Side-chain changes in a minibinder against the FMN reductase NtaB

The target is NtaB, an NADH-dependent FMN reductase from Alphaproteobacteria. The sequence used here may represent a single domain of the protein.

Target sequence: MTAAFRLQPTHHENPDRFIAAMAGAATQVSVVTTDGRAGRFGVTVSAFSSVSAEPPLVLVCINRRSPAIAAIEANDAFCVNLLGDDQSEIANCFAGRPGGLTPYDFTCADWRSAATGAPVLTGAIANFDCTVEATYDAGTHRIFIGRVQQALSRDAAPLAFSKRAYQALRPL

The site consists of a short, arginine-bearing loop, the strand residues that flank it, and a neighbouring helix with the loop that leads into it. The binder is a 72-residue minibinder that addresses this surface mainly through its first and fourth helices.

Starting binder sequence: MSDKILSGEESVFLLDAMEAAAREARAAGHEPSDEDLLRFLEEAVAAHPDIAKNYDPIYAGILIDNVKRRLQ

Computed backbone of the complex, before any changes:
């Protein structure tokens, strides 16, 4: 008999060990933005992924405590803005970190309005303008599946987060 | 980070209340300042206990910015 046969369905790792292991991963720093009847909001996230090419779907995971959650659903709109390695101050602004910038203040950057109404970050390495396809609550976060209405890209270097710090990438 | 969470409907309600107060001030000949908009927000929150329990002052700047955009 193996230990796996004795695990309870609700068993999980110690959160501190999980966080320590996750710190070594490199993630693309993104700002998720929305605008519409619930107003304009933005939030920095590190959980972004492609989901499908046909139809074009992406996902982001947003902390349920963010005011952006309800706004995205009410607006039926969000843009995922993949940050460039020269945009860490924008990342700090939408993470709510004090760093000389007013938190969540859109004047920290230049924006254009997308077809959905969501703000599109100038200078980002990519922008995915989305309507909400689906949502799922998972622990402390809500997963948003976005149906991509428009995708933009630039030939620029991405901003990563690893080891509790912003990182620039370089080619091997 | 705030433990209090406004819903989208609560956020829309506060924006609508602030806009109504701001337009009333304009109709009376007074262009509302940022301090006026903050006061309108605080009055709307204070008048609605169910919203007040979910409101954190960290929202103030975002809500003021959004009502100013509505008034443009």

All structures and binding outcomes described here are computational predictions, not measurements.

In the starting model, binder helix 1 lies along the target loop, with E9 forming a salt bridge to target R37 and V12 resting against target A38. Nearer the binder's N-terminus, D3 and I5 meet target R65. On helix 4, binder Y59 contacts target P67, and I62 contacts target F41 and Y104. Binder D65 and R69 pair with target R40 and D35 respectively, while N66 and R70 hydrogen-bond to the target backbone at R40 and R37. Each candidate is compared with the template, meaning the best design so far, on which it is built. Changes always refer to binder residues.

1. In the model, L15D appears to compromise binding. L15, on helix 1, only grazes target A38 and G39, yet with aspartate in its place the complex cannot be modelled with confidence. Neither target side chain can compensate a charge, so a carboxylate here may be costly to remove from water. Without a reliable structure this remains conjecture. The starting design stays as the template.

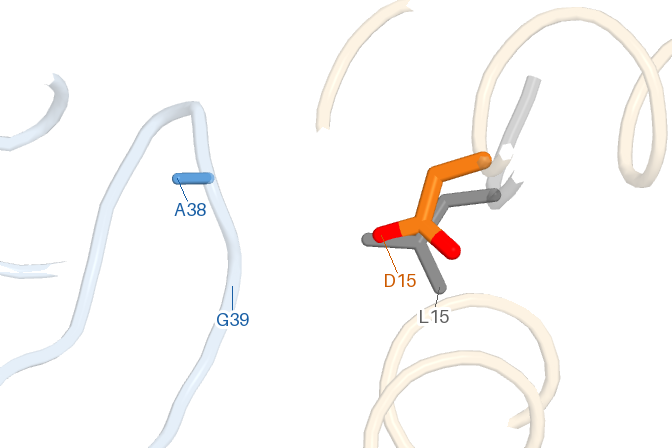
The L15D change beside target A38 and G39, with the old side chain in gray, the new one in orange and target residues in blue. These views use one predicted model apiece and draw its polar contacts as dashes; the text counts only contacts that most of the models share.

2. The predicted interface for E9D is likely about as good as that of the template. Glutamate and aspartate at this helix 1 position both form a salt bridge with target R37. The long, flexible arginine can presumably accommodate a partner that is one methylene shorter. The template keeps E9.

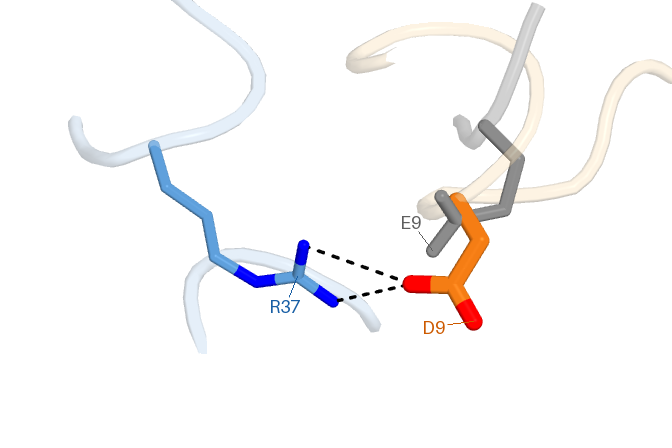
The E9D change, shown with target R37.

3. The binder is altered by S11L, and its predicted grip on the target is greatly tightened. The serine on helix 1 makes only glancing contact with target A38 and F41. Leucine settles against both and extends to A70 and A71 on the target helix, while binder G8 gains a backbone hydrogen bond to target E73. Three alanines and a phenylalanine offer a nonpolar surface, and the improvement plausibly comes from covering it with a larger hydrophobic side chain. This candidate becomes the template.

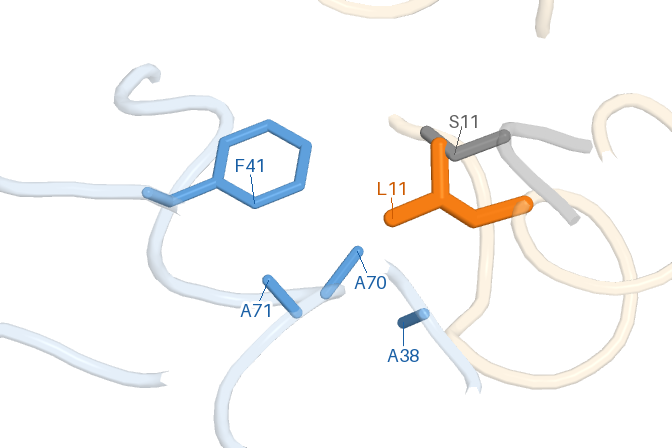
The S11L change among target A38, F41, A70 and A71.

4. The expected binding outcome for R69S, relative to the new template, is a large loss. R69, on helix 4, forms a salt bridge with target D35 and lies against target R40, despite their like charges. Serine keeps no consistent contact with the target. The charge pair and the contact surface of the long side chain together seem to outweigh any repulsion between the arginines. R69 is retained.

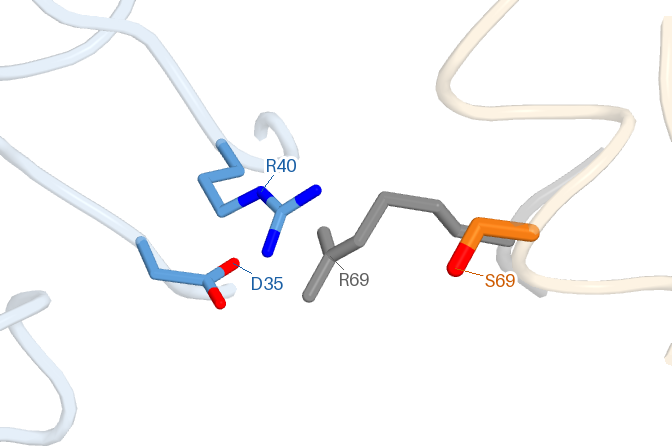
The R69S change, shown with target D35 and R40.

5. According to the prediction, G8R weakens binding severely. The arginine, on helix 1, reaches target A74, but the backbone hydrogen bond from this position to target E73 disappears. Further along the helix, E9 loses its salt bridge to target R37, V12 loses contact with the same residue, and L11 leaves target A38. Helix 4 gains contacts, from Y59 to target Y104, L63 to target F41 and N66 to target R40. This redistribution suggests that the bulky side chain shifts the binder out of the close approach that glycine allows. The template keeps G8.

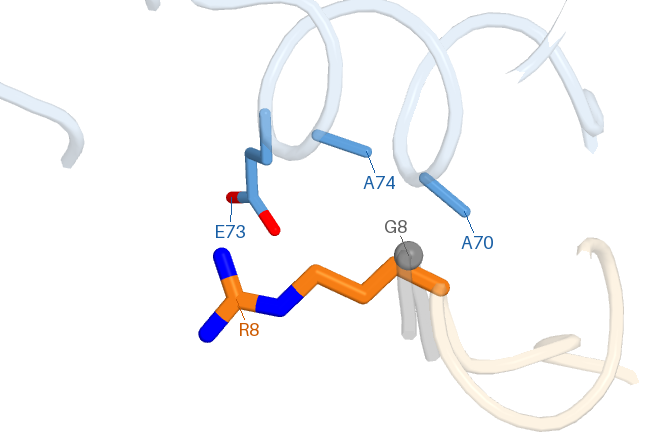
The G8R change beside target A70, E73 and A74.

6. The modelled interface for R69Q is likely worse than that of the template. Glutamine is fairly long and polar but uncharged, so it cannot reproduce the salt bridge to target D35, and it merely brushes target R40. Removing the like-charge pairing with R40 does not seem to repay these losses. The change is discarded.

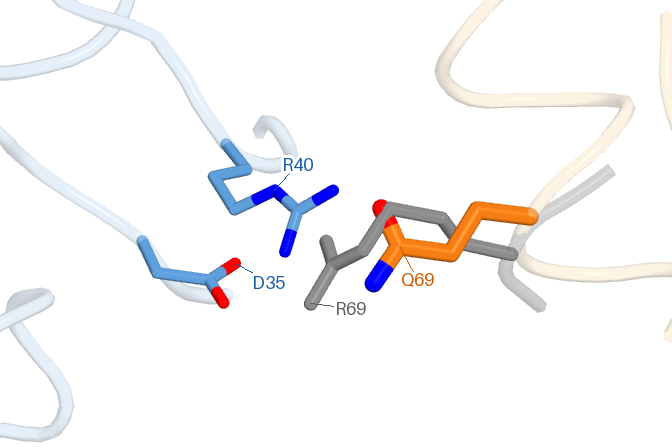
The R69Q change, shown with target D35 and R40.

7. With R69D, the binder's computed hold on the target is loosened considerably. A negative charge might in principle suit target R40, but the aspartate scarcely reaches it, and the bridge to target D35 is gone. Like serine, it is probably too short to replace the contacts of arginine, and its charge may also be unwelcome near D35. The template is unchanged.

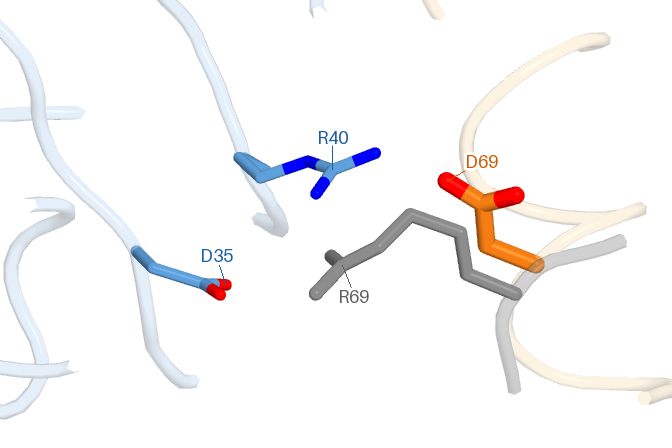
The R69D change, shown with target D35 and R40.

8. Relative to the template, the predicted outcome for V12H is a large loss. The valine on helix 1 fits against target R37 and A38, whereas the histidine candidate yields no dependable bound arrangement. A larger, more polar ring may be a poor match for a space that suits a compact aliphatic group, although there are no reliable contacts to confirm this. V12 stays.

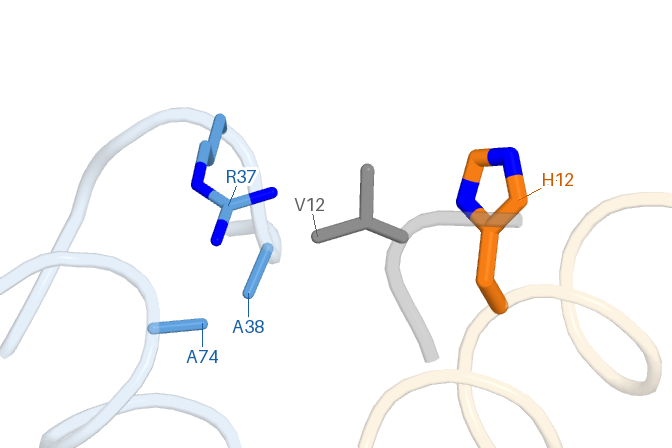
The V12H change beside target R37, A38 and A74.

9. In the model, N66E appears to be roughly neutral for binding. Like the asparagine it replaces on helix 4, glutamate lies against target G39 and hydrogen-bonds to the backbone of target R40. Binder L11 loses its contact with target A38, at no evident net cost. Preserving the local contacts may be enough in this template, and the added charge brings no salt bridge. The template keeps N66.

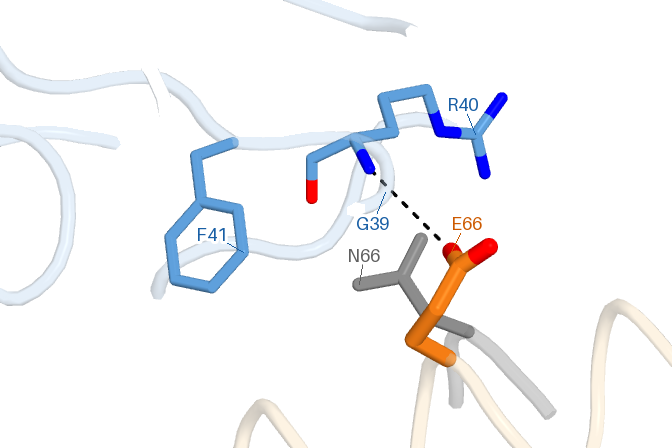
The N66E change, shown with target G39, R40 and F41.

10. The predicted interface for Y59E is likely on a par with that of the template. The tyrosine on helix 4 rests against target P67, which glutamate hardly contacts. Binder I62 also loses contact with P67, and G8 loses its hydrogen bond to target E73. The contacts do not explain why these losses are tolerated, though a negative charge might be favourable in the vicinity of target R64 and R65. Y59 is retained.

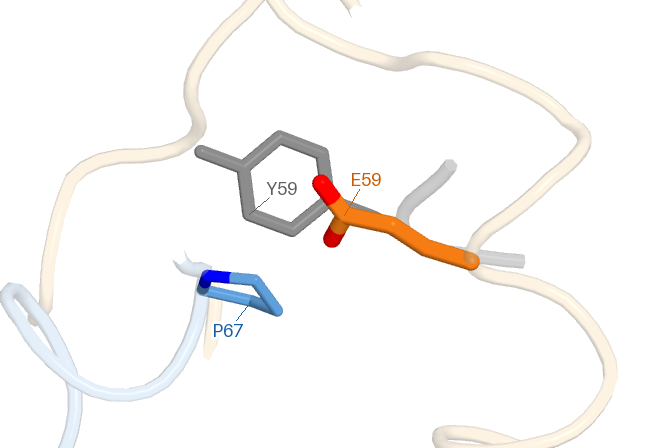
The Y59E change, shown with target P67.

11. The binder is modified by I62Y, and its modelled grip is thereby made much firmer. The isoleucine on helix 4 contacts target F41, P67 and Y104. Tyrosine keeps F41 and P67, exchanges Y104 for A71, and adds a hydrogen bond to the backbone of target A38. Elsewhere, binder D3 gains a salt bridge with target R64, while L11 loses contact with target A38 and F41. Tyrosine seems to take over part of the surface that L11 covered, its ring suiting the nonpolar patch and its hydroxyl able to reach the loop backbone. The template now carries S11L+I62Y.

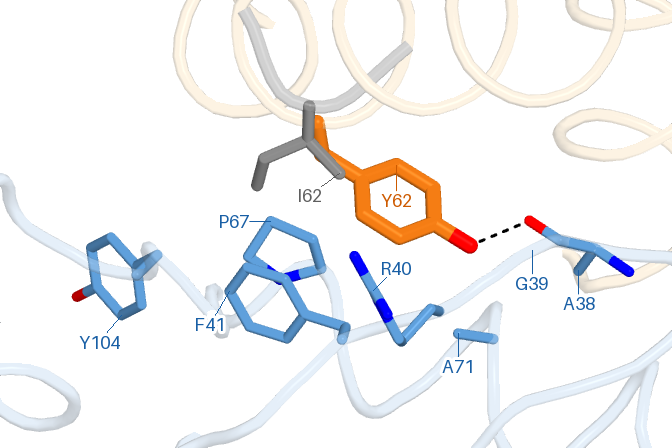
The I62Y change among target A38, G39, R40, F41, P67, A71 and Y104.

12. The expected binding outcome for N66Q, against this updated template, is a loss. Glutamine keeps the contact with target G39 and the hydrogen bond to the R40 backbone, and it gains further contact with R40. However, binder Y62, one helical turn away, loses contact with target A71, so the longer side chain may disturb the seating of the tyrosine. Length alone is an insufficient explanation, since the similarly sized glutamate was tolerated, albeit before Y62 was present. N66 stays.

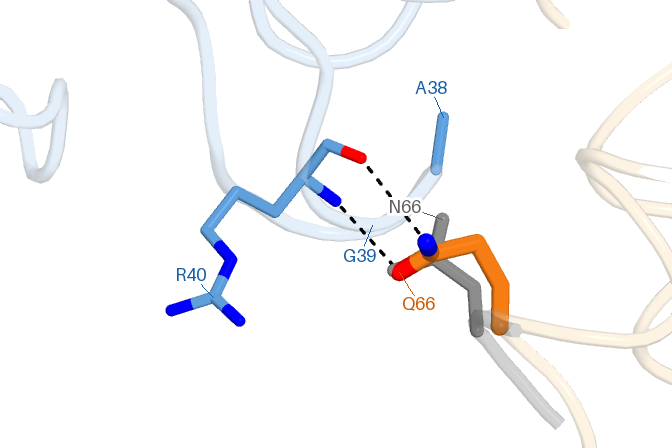
The N66Q change, shown with target A38, G39 and R40.

13. According to the prediction, R69E impairs binding. Glutamate forms a salt bridge with target R40, replacing both the arginine's bridge to target D35 and its close contact with R40. Although this removes a like-charge pair, the exchange is unfavourable, perhaps because it leaves an acidic group near D35. At this position the longer glutamine and glutamate cost less than serine and aspartate, which suggests that reach matters alongside charge, though glutamate is assessed on a later template. R69 is again retained.

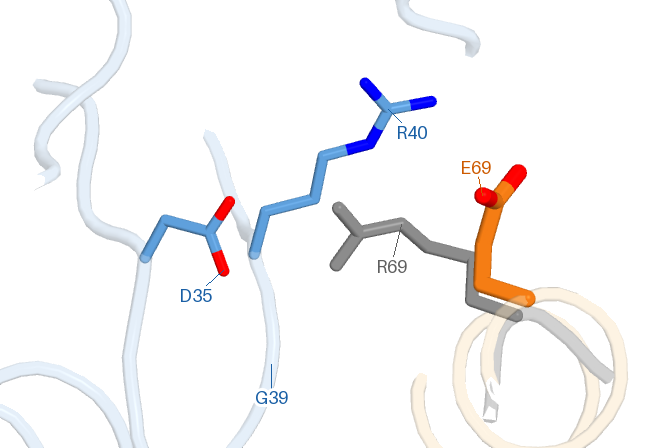
The R69E change, shown with target D35, G39 and R40.

14. The computed interface for Y59K is likely far worse than that of the template. Lysine maintains contact with target P67 and adds a hydrogen bond to the backbone of target R65. Binder L11 regains target A38, while Y62 loses target A71. The extra contacts may be outweighed by a positive charge close to target R64 and R65, which would fit the earlier tolerance of glutamate, or by the disturbance of Y62. The change is not carried forward.

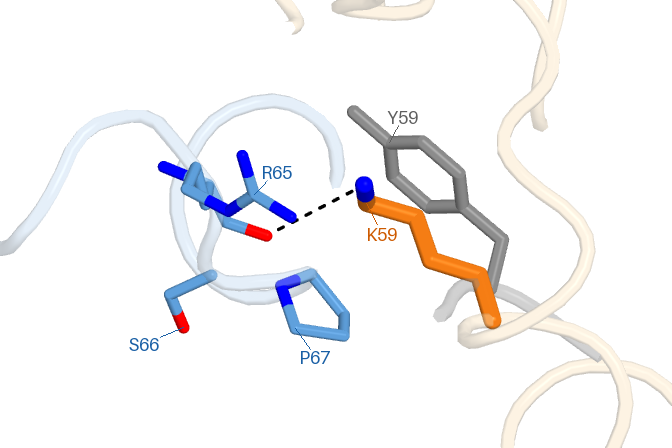
The Y59K change beside target R65, S66 and P67.

15. The binder is altered by Y59H, and its predicted grip is loosened. Histidine lies against target P67 as tyrosine does, and no other contact changes, so the contacts leave the result unexplained. Together with the glutamate and lysine candidates, it indicates that simply touching P67 does not determine the outcome at this position. The template keeps Y59.

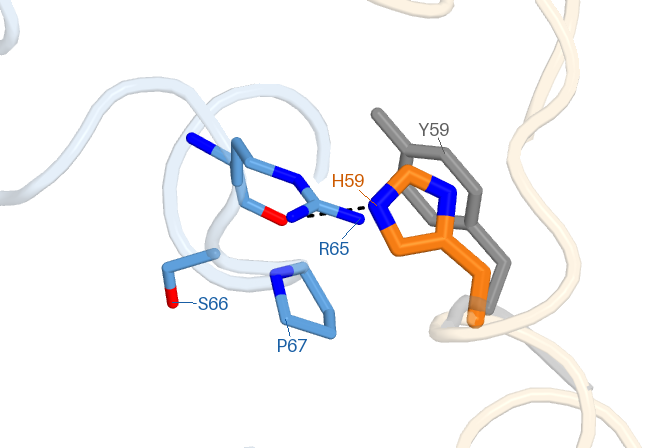
The Y59H change beside target R65, S66 and P67.

The best design overall is S11L+I62Y. Its interface is modelled with confidence, and it is predicted to bind far better than the starting design.

Final binder sequence: MSDKILSGEELVFLLDAMEAAAREARAAGHEPSDEDLLRFLEEAVAAHPDIAKNYDPIYAGYLIDNVKRRLQ

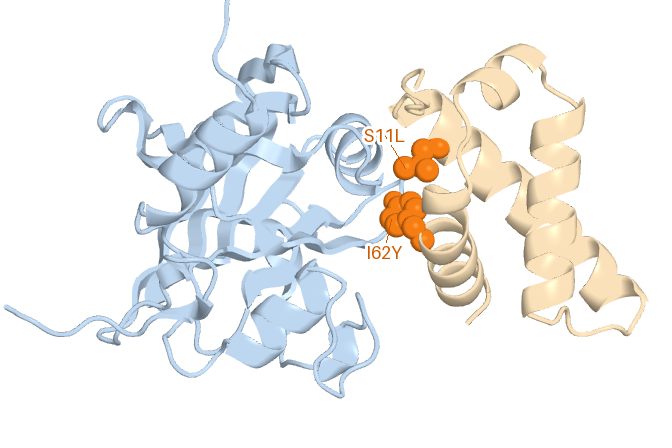
The whole final complex, with the target in pale blue, the binder in pale orange and the side chains changed by S11L+I62Y as orange spheres.

The predictions favour a binder that covers the target's nonpolar patch while engaging the adjacent loop. Leucine at binder position 11 covers target A70 and A71, and tyrosine at 62 covers F41, P67 and A71 while hydrogen-bonding to the A38 backbone. On helix 1, the favoured residues are glycine at 8, close to target E73, and the aliphatic V12 and L15 against target A38. Either acidic residue serves at 9 in the starting design. On helix 4, arginine at 69, paired with target D35, is preferred to every substitute examined. N66 and R70 supply hydrogen bonds to the loop backbone and D3 pairs with target R64, although the last two are never varied. Tyrosine remains the choice at 59, and glutamate is tolerated at 59 or 66 in the template lacking Y62.

The predictions disfavour arginine at 8, histidine at 12, aspartate at 15, lysine or histidine at 59, glutamine at 66 and, at 69, short side chains in particular. An added hydrogen bond or salt bridge does not by itself improve predicted binding. Both modelled gains come instead from placing a larger, mostly nonpolar side chain on the target surface around F41 and A71.